# Substitutions in a nanobody designed against an OmpR/PhoB-type domain

Target, an OmpR/PhoB-type domain-containing protein from Phytohabitans (possibly a single domain of it): MLRWLDREVELTRLEHDFLHRLLDAPGQVLTYERLHLEVWGNQHLGRGSDIHSVVRRVRRKLAEVQAAATIHAVRGVGFRLTAA

Starting nanobody (VHH): QVQLQESGGGLVQAGSSLRLACAATGSTSNIGIMGWYRQAPGKQRGMVAIITSGGRTNYADSVKGRFTISRDNAKNTVYLQMNSLKPEDTATYYCHASKHPFFILSGSGYEYWGQGTQVTVSS

The two are predicted to dock like this:
């Protein structure tokens, strides 16, 4: 569950774990490789479970609850959680 | 770890006021959000009011104009001033804290709950 104020939205396990790893290091860039290892770890990747699809869905859900944060892509490197 | 302790609940007549307090102890240096939720028997827990470390507030529509949330960042304490209480405000009031100021992620270990304090408003 992702919440902000009076809004909430459900997260899949991958979406939750992805966002959790970014929360552990706020403002720091987590590399594609590290995120794949720590979030995907195991290789049961289906359609729509790749990192870019997960990031797209998490961005949409952050917007849905009107969170004061966004996921910033650092091109060629990875992602970080930043204030919006 | 953060521990939350509520106080100030009780039994009052309709139209009365109460002030709830919640003190956070433990690893409190980065609490970004504090707030109050309430749950009446048979209902889901619902947001009442929240306040960020920067002082931004948000209220449930049912309490706007009657309840005021405030925060003492130095003491990591949040208060809820409840005026013009109604029987519909009867609930267990839970203190909530989150270390992340931008959103709340359930199951992350970054949010904390108190054990609750009962507020009962008789007509």
């Amino acid at each position: 569950m992702l919440r902000w104020l009076d809004r909430e939205v459900e997260l899949t396990r991958l979406e939750h774990d992805f966002l959790h790893r970014l929360l552990d290091a706020p403002g720091q860039v987590l590399t594609y490789e590290r995120l794949h290892l720590e979030v995907w770890g195991n290789q049961h990747l289906g359609r729509g479970s790749d990192i870019h699809s997960v990031v797209r869905r998490v961005r949409r859900k952050l917007a849905e609850v009107q969170a004061a944060a966004t996921i910033h892509a650092v091109r060629g490197v990875g992602f970080r959680l930043t204030a919006a | 770890q953060v521990q939350l302790q509520e106080s100030g609940g009780g039994l009052v007549q309709a139209g009365s006021s109460l002030r709830l307090a919640c003190a956070a102890t433990g690893s409190t240096s980065n609490i970004g959000i504090m707030g109050w939720y309430r749950q009446a028997p048979g209902k889901q827990r619902g947001m009442v009011a929240i306040i960020t470390s920067g002082g931004r507030t948000n209220y449930a529509d049912s309490v706007k104009g009657r309840f005021t949330i405030s925060r003492d960042n130095a003491k990591n304490t949040v208060y809820l001033q409840m005026n013009s209480l109604k029987p519909e405000d009867t609930a267990t009031y839970y203190c909530h804290a989150s270390k992340h100021p931008f959103f709340i992620l359930s199951g992350s270990g970054y949010e904390y709950w108190g054990q609750g304090t009962q507020v009962t408003v008789s007509s």

The target site combined a hydrophobic patch (Leu2, Leu19, Leu23, Leu62, Ala67, Ala69 and Leu81), a helix face carrying His16, His20 and Asp24, and the N-terminal stretch from Met1 to Asp6. The binder's CDR3 loop made most of the contacts, while CDR1, CDR2 and the framework met target residues Arg3 to Asp6. Numbering runs sequentially along each chain and follows no antibody scheme.

Nothing here was made or measured; all structures and binding effects are predictions. Each mutant was built from, and compared with, the best design up to that point, called the working design.

## 1. Position 103, glutamine

With glutamine in place of the binder's Phe103, predicted affinity fell sharply. The ring had nestled in the target's hydrophobic patch, among Leu2, Leu19, Leu23, Leu62 and their neighbors. The mutant could not be placed reliably, probably because a polar amide gives up water on entering such a pocket and finds few partners inside.

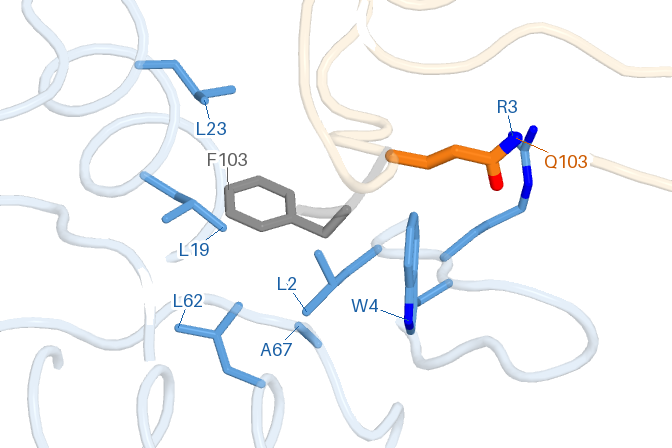
Glutamine (orange) in place of Phe103 (gray), overlaid on the earlier pose, with target residues including Leu2, Leu19 and Leu23 in blue. Throughout, dashed lines are the polar contacts of just the one model drawn; some don't hold up in repeat predictions, and the text doesn't count them.

## 2. Position 100, arginine

Arginine in place of His100 scored above the starting design. Histidine had only rested against target Leu23; arginine kept that contact, hydrogen-bonded to the Leu23 backbone and reached Pro26. Binder Phe102 also gained target Pro26 and Leu81, although Ser106 lost its hydrogen bond to target Arg3. The longer reach of arginine plausibly secured this edge of the site, and the mutant became the working design.

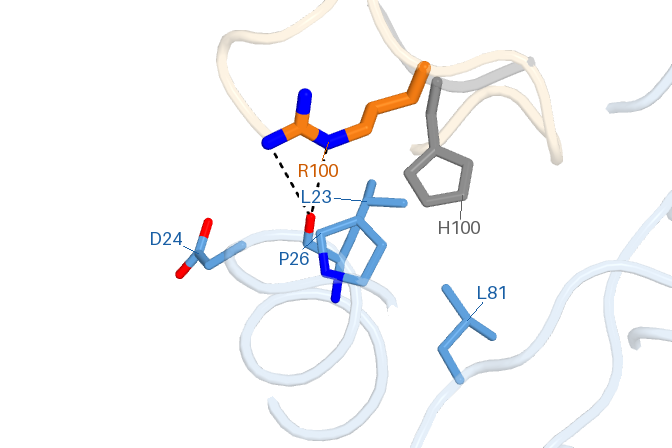
Arginine in place of His100, beside target Leu23, Asp24 and Pro26.

## 3. Position 106, glutamate

Predicted affinity rose with glutamate in place of Ser106. Serine had been held by main-chain hydrogen bonds to target Met1 and His16. Glutamate preserved both, lay against Met1 and formed a salt bridge with target Arg3. Pairing a carboxylate with that positive charge was the likely benefit, and Glu106 joined Arg100 in the working design.

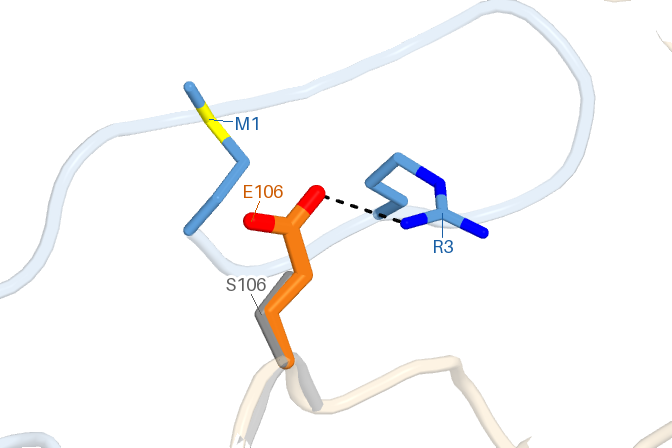
Glutamate in place of Ser106, with target Met1 and Arg3.

## 4. Position 102, leucine

Leucine in place of Phe102 scored far below the working design. It still met target Ala69 and Ala83, but lost Pro26, Ala68 and Leu81, along with the main-chain hydrogen bond to Ala68. Binder Arg100 also left Pro26. Hydrophobicity alone was apparently insufficient where a broad, flat ring had covered the surface.

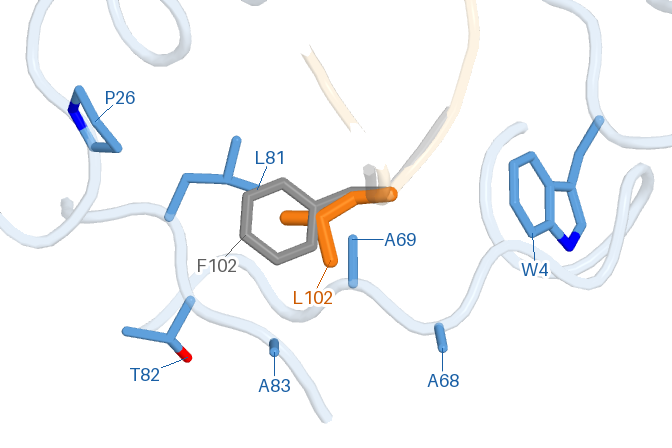
Leucine in place of Phe102, near target Pro26, Ala68, Ala69 and Ala83.

## 5. Position 110, lysine

Lysine in place of Tyr110 was predicted to be harmful. Tyrosine had leaned on target Leu23 and Asp24 and hydrogen-bonded to the latter, whereas lysine found no lasting partner despite the nearby negative charge. Binder Arg100 formed a salt bridge with Asp24 but left Pro26, and Phe102 lost its main-chain bond to target Ala68. Neither that bridge nor a new contact between Phe103 and target Trp4 seemed to compensate.

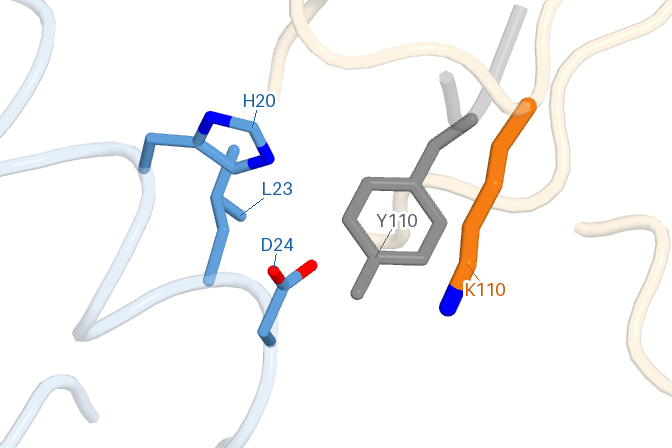
Lysine in place of Tyr110, by target His20, Leu23 and Asp24.

## 6. Position 106, phenylalanine

Putting phenylalanine in place of Glu106 decreased predicted affinity greatly, and the model gave no dependable complex. A ring cannot reproduce the salt bridge to target Arg3. Since uncharged serine had been tolerated here, bulk probably mattered too, perhaps by disturbing the main-chain bonds to target Met1 and His16.

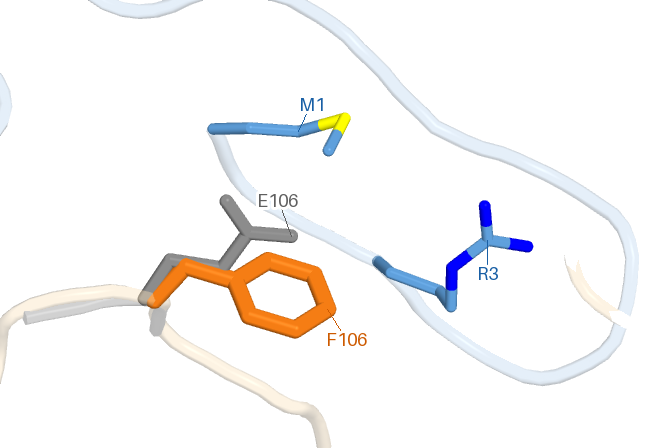
Phenylalanine in place of Glu106, with target Met1 and Arg3.

## 7. Position 100, asparagine

Asparagine in place of Arg100 brought a steep fall in predicted affinity. It still touched target Leu23, but the hydrogen bond to that residue's backbone and the contact with Pro26 were gone. Asparagine can donate hydrogen bonds too, but was presumably too short to deliver one here.

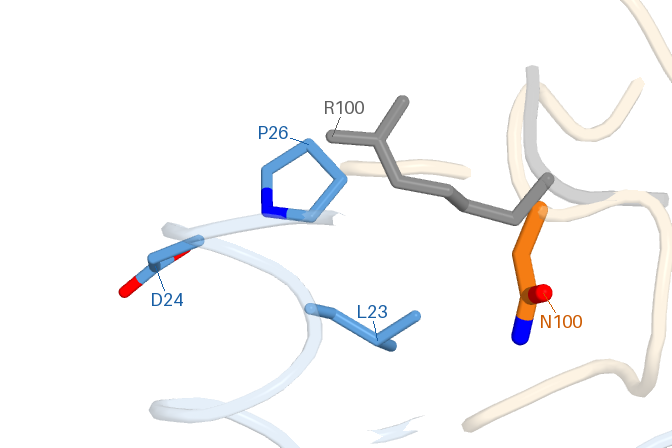
Asparagine in place of Arg100, near target Leu23, Asp24 and Pro26.

## 8. Position 100, histidine

The mutant with histidine in place of Arg100 scored far below the working design. Restoring the original residue, now alongside Glu106, left only the contact with target Leu23. This again pointed to the value of arginine's reach, although the contacts did not explain why the loss exceeded the gain in mutant 2.

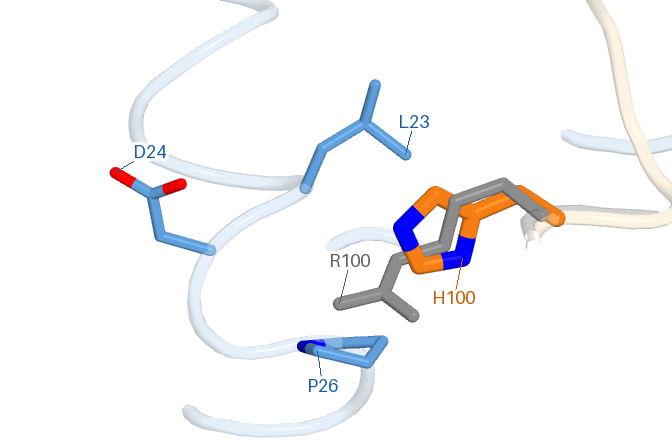
Histidine in place of Arg100, beside target Leu23, Asp24 and Pro26.

## 9. Position 110, asparagine

Predicted affinity fell heavily with asparagine in place of Tyr110, and the binding mode became uncertain. The short amide probably could neither cover target Leu23 nor reach Asp24. Together with the lysine result, this suggested that the site benefits from a ring and a hydrogen-bonding tip in one side chain.

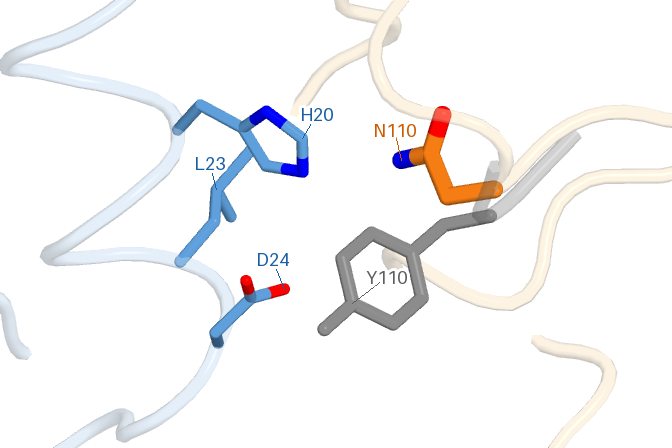
Asparagine in place of Tyr110, with target His20, Leu23 and Asp24.

## 10. Position 105, histidine

Histidine in place of Leu105 decreased predicted affinity. Leucine had lain along the target helix against His16, Leu19, His20 and Leu23. Histidine instead made main-chain hydrogen bonds to target Met1 and His16, and the nanobody shifted. Binder Pro101 reached target Ala83 and Phe102 moved onto Leu2 and Leu19, while binder Tyr37, Met47 and Ile50 lost target Arg3, Asp6 and Leu5, respectively. The polar ring seemed a poor match for leucine's seat on the helix.

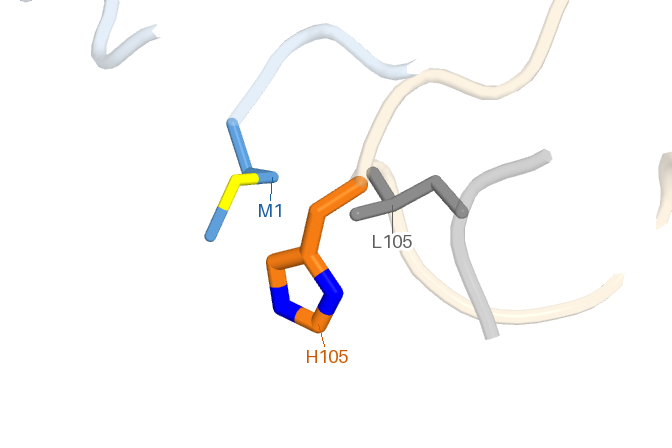
Histidine in place of Leu105, with target Met1 and the earlier binder overlaid on the new pose.

## 11. Position 107, arginine

Arginine in place of Gly107 scored below the working design. Both residues only grazed target His16 and His20, so the contacts offered no explanation. Glycine may have allowed a loop conformation that is less comfortable with a side chain attached.

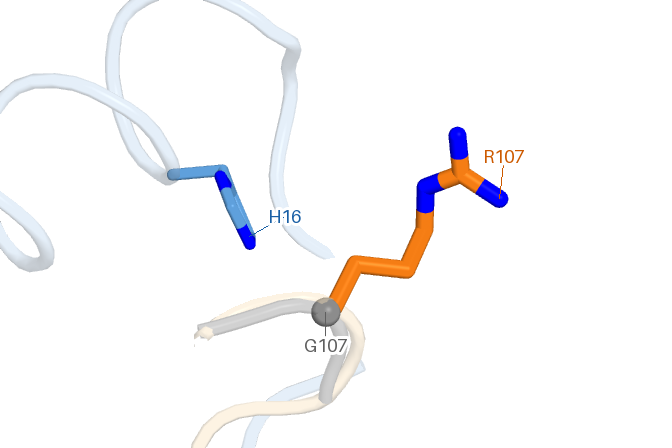
Arginine in place of Gly107, near target His16.

## 12. Position 33, glutamine

Glutamine in place of Ile33, in CDR1, was predicted to be harmless, leaving the score about level. It rested against target Trp4 as isoleucine had, though binder Tyr37 lost its hydrogen bond to target Arg3. This contact apparently did not require a fully nonpolar side chain. With no gain, the working design kept Ile33.

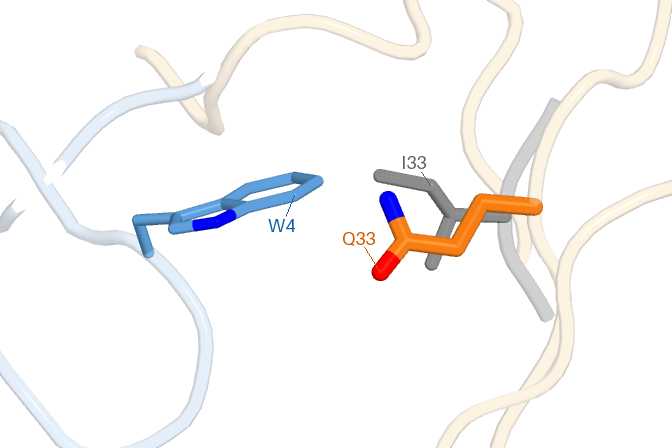
Glutamine in place of Ile33, beside target Trp4.

## 13. Position 103, arginine

Arginine in place of Phe103 was predicted to be very harmful, and no trustworthy arrangement of the two proteins emerged. The leucines and alanines lining the target pocket offered nothing to balance a positive charge, which would likely be costly to bury.

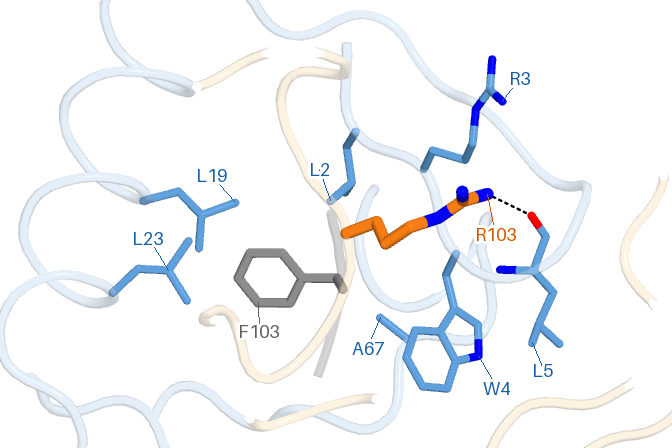
Arginine in place of Phe103, among target Leu2, Leu19, Leu23 and Ala67.

## 14. Position 105, phenylalanine

With phenylalanine in place of Leu105, predicted affinity decreased drastically and the model could not settle on a pose. The residue was still hydrophobic, so shape was the likelier problem. Like histidine, it brought a rigid ring to a spot between target His16, Leu19, His20 and Leu23 that branched leucine had fitted.

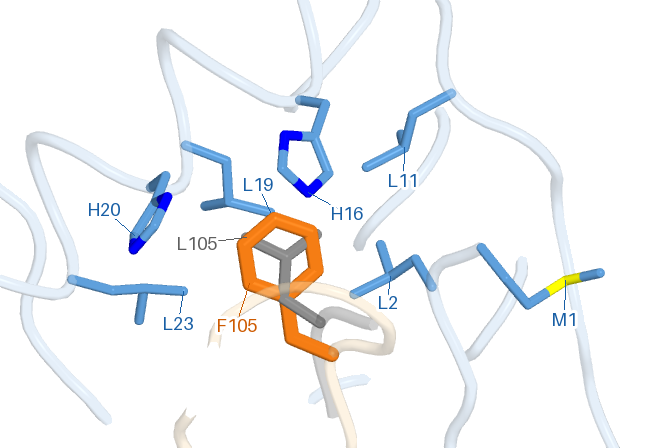
Phenylalanine in place of Leu105, by target His16, Leu19, His20 and Leu23.

## 15. Position 108, histidine

Histidine in place of Ser108 scored far below the working design and yielded no credible docking. Serine had sat against target His20 and made a main-chain hydrogen bond to it. A larger side chain may have crowded that close approach.

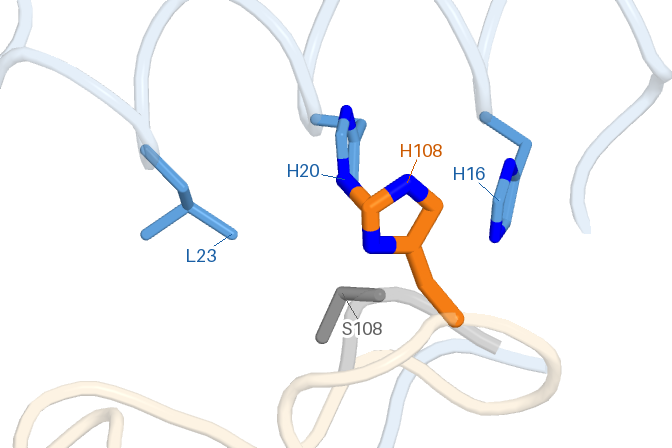
Histidine in place of Ser108, near target His16, His20 and Leu23.

## 16. Position 58, phenylalanine

Phenylalanine in place of Asn58, in CDR2, was predicted to be helpful. Both residues contacted target Leu5, so no new partner accounted for the gain. A nonpolar ring plausibly covered the leucine better than an amide did. The substitution was carried into the working design, alongside Arg100 and Glu106.

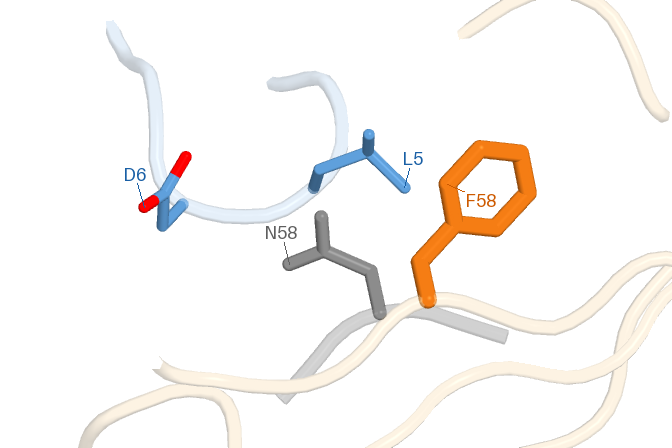
Phenylalanine in place of Asn58, with target Leu5 and Asp6.

## 17. Position 103, tryptophan

Tryptophan in place of Phe103 made predicted affinity fall markedly. It kept all of phenylalanine's partners and added target Trp4 and Ala83, but its neighbors paid a price. Binder Phe102 reached target Ala84 while losing Ala69 and the main-chain bond to Ala68, and Arg100 lost target Pro26. The larger ring seemed to displace the adjoining loop, so a wider footprint did not mean a better fit.

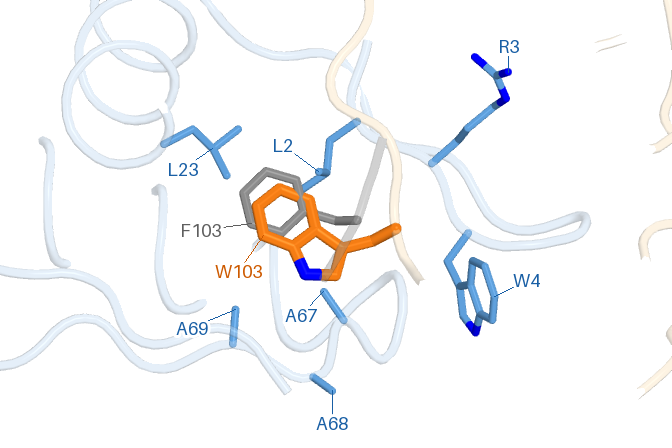
Tryptophan in place of Phe103, among target Leu2, Trp4, Leu23, Ala68 and Ala69.

## 18. Position 103, threonine

Threonine in place of Phe103 scored far below the working design, with the nanobody's placement left in doubt. This small, partly polar residue would probably leave much of the target pocket empty. Along with glutamine, arginine and tryptophan, it suggested that both size and nonpolar character mattered here.

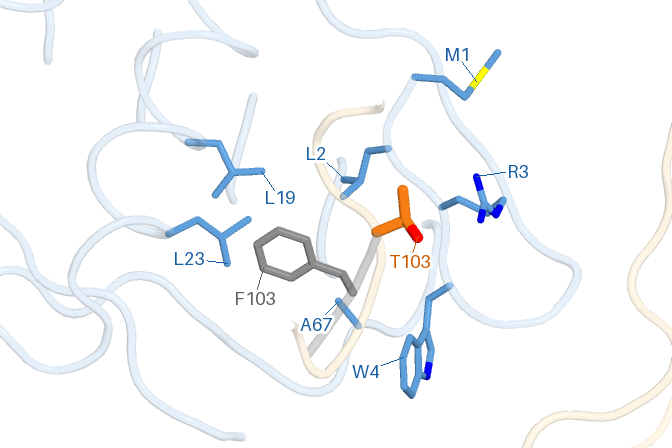
Threonine in place of Phe103, overlaid on the earlier pose, with target Leu2, Leu19 and Leu23.

## The final design

The best design was mutant 16, which carried phenylalanine in place of Asn58, arginine in place of His100 and glutamate in place of Ser106. It scored far above the starting nanobody, and its interface was modelled with confidence.

Final sequence: QVQLQESGGGLVQAGSSLRLACAATGSTSNIGIMGWYRQAPGKQRGMVAIITSGGRTFYADSVKGRFTISRDNAKNTVYLQMNSLKPEDTATYYCHASKRPFFILEGSGYEYWGQGTQVTVSS

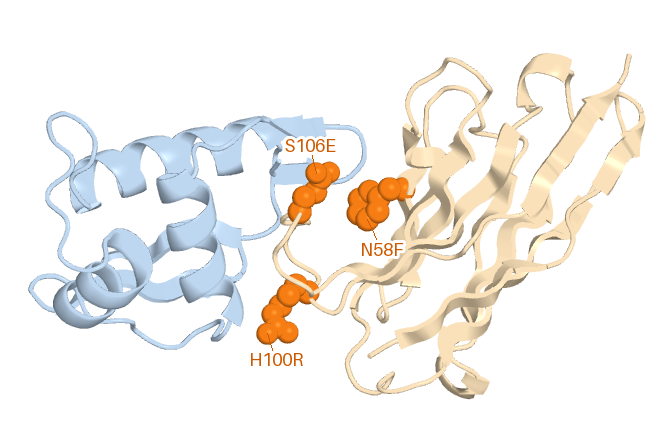
The final complex, with the target in pale blue, the binder in pale orange and the substituted side chains as orange spheres.

## What the predictions favor at this site

The predictions favor a closely fitted hydrophobic core in CDR3: Phe103 in the target's leucine-lined pocket, Phe102 spread over target Pro26, Ala68, Ala69 and Ala83, and Leu105 against the helix. Every replacement tried at these positions lowered predicted affinity, even the hydrophobic ones.

Around that core, they favor polar groups with enough reach: binder Arg100 to the backbone of target Leu23, Glu106 to target Arg3, and Tyr110 to target Asp24. Outside CDR3, phenylalanine at 58 is preferred to asparagine over target Leu5, while position 33 accepts isoleucine or glutamine.

The changes to avoid, by these predictions, are polar, charged or oversized residues at 103, a smaller side chain at 102, rings at 105 and 106, shorter residues at 100, loss of the tyrosine at 110, and added bulk at Gly107 or Ser108. Extra contacts are not expected to help if they cost the loop its main-chain hydrogen bonds to the target.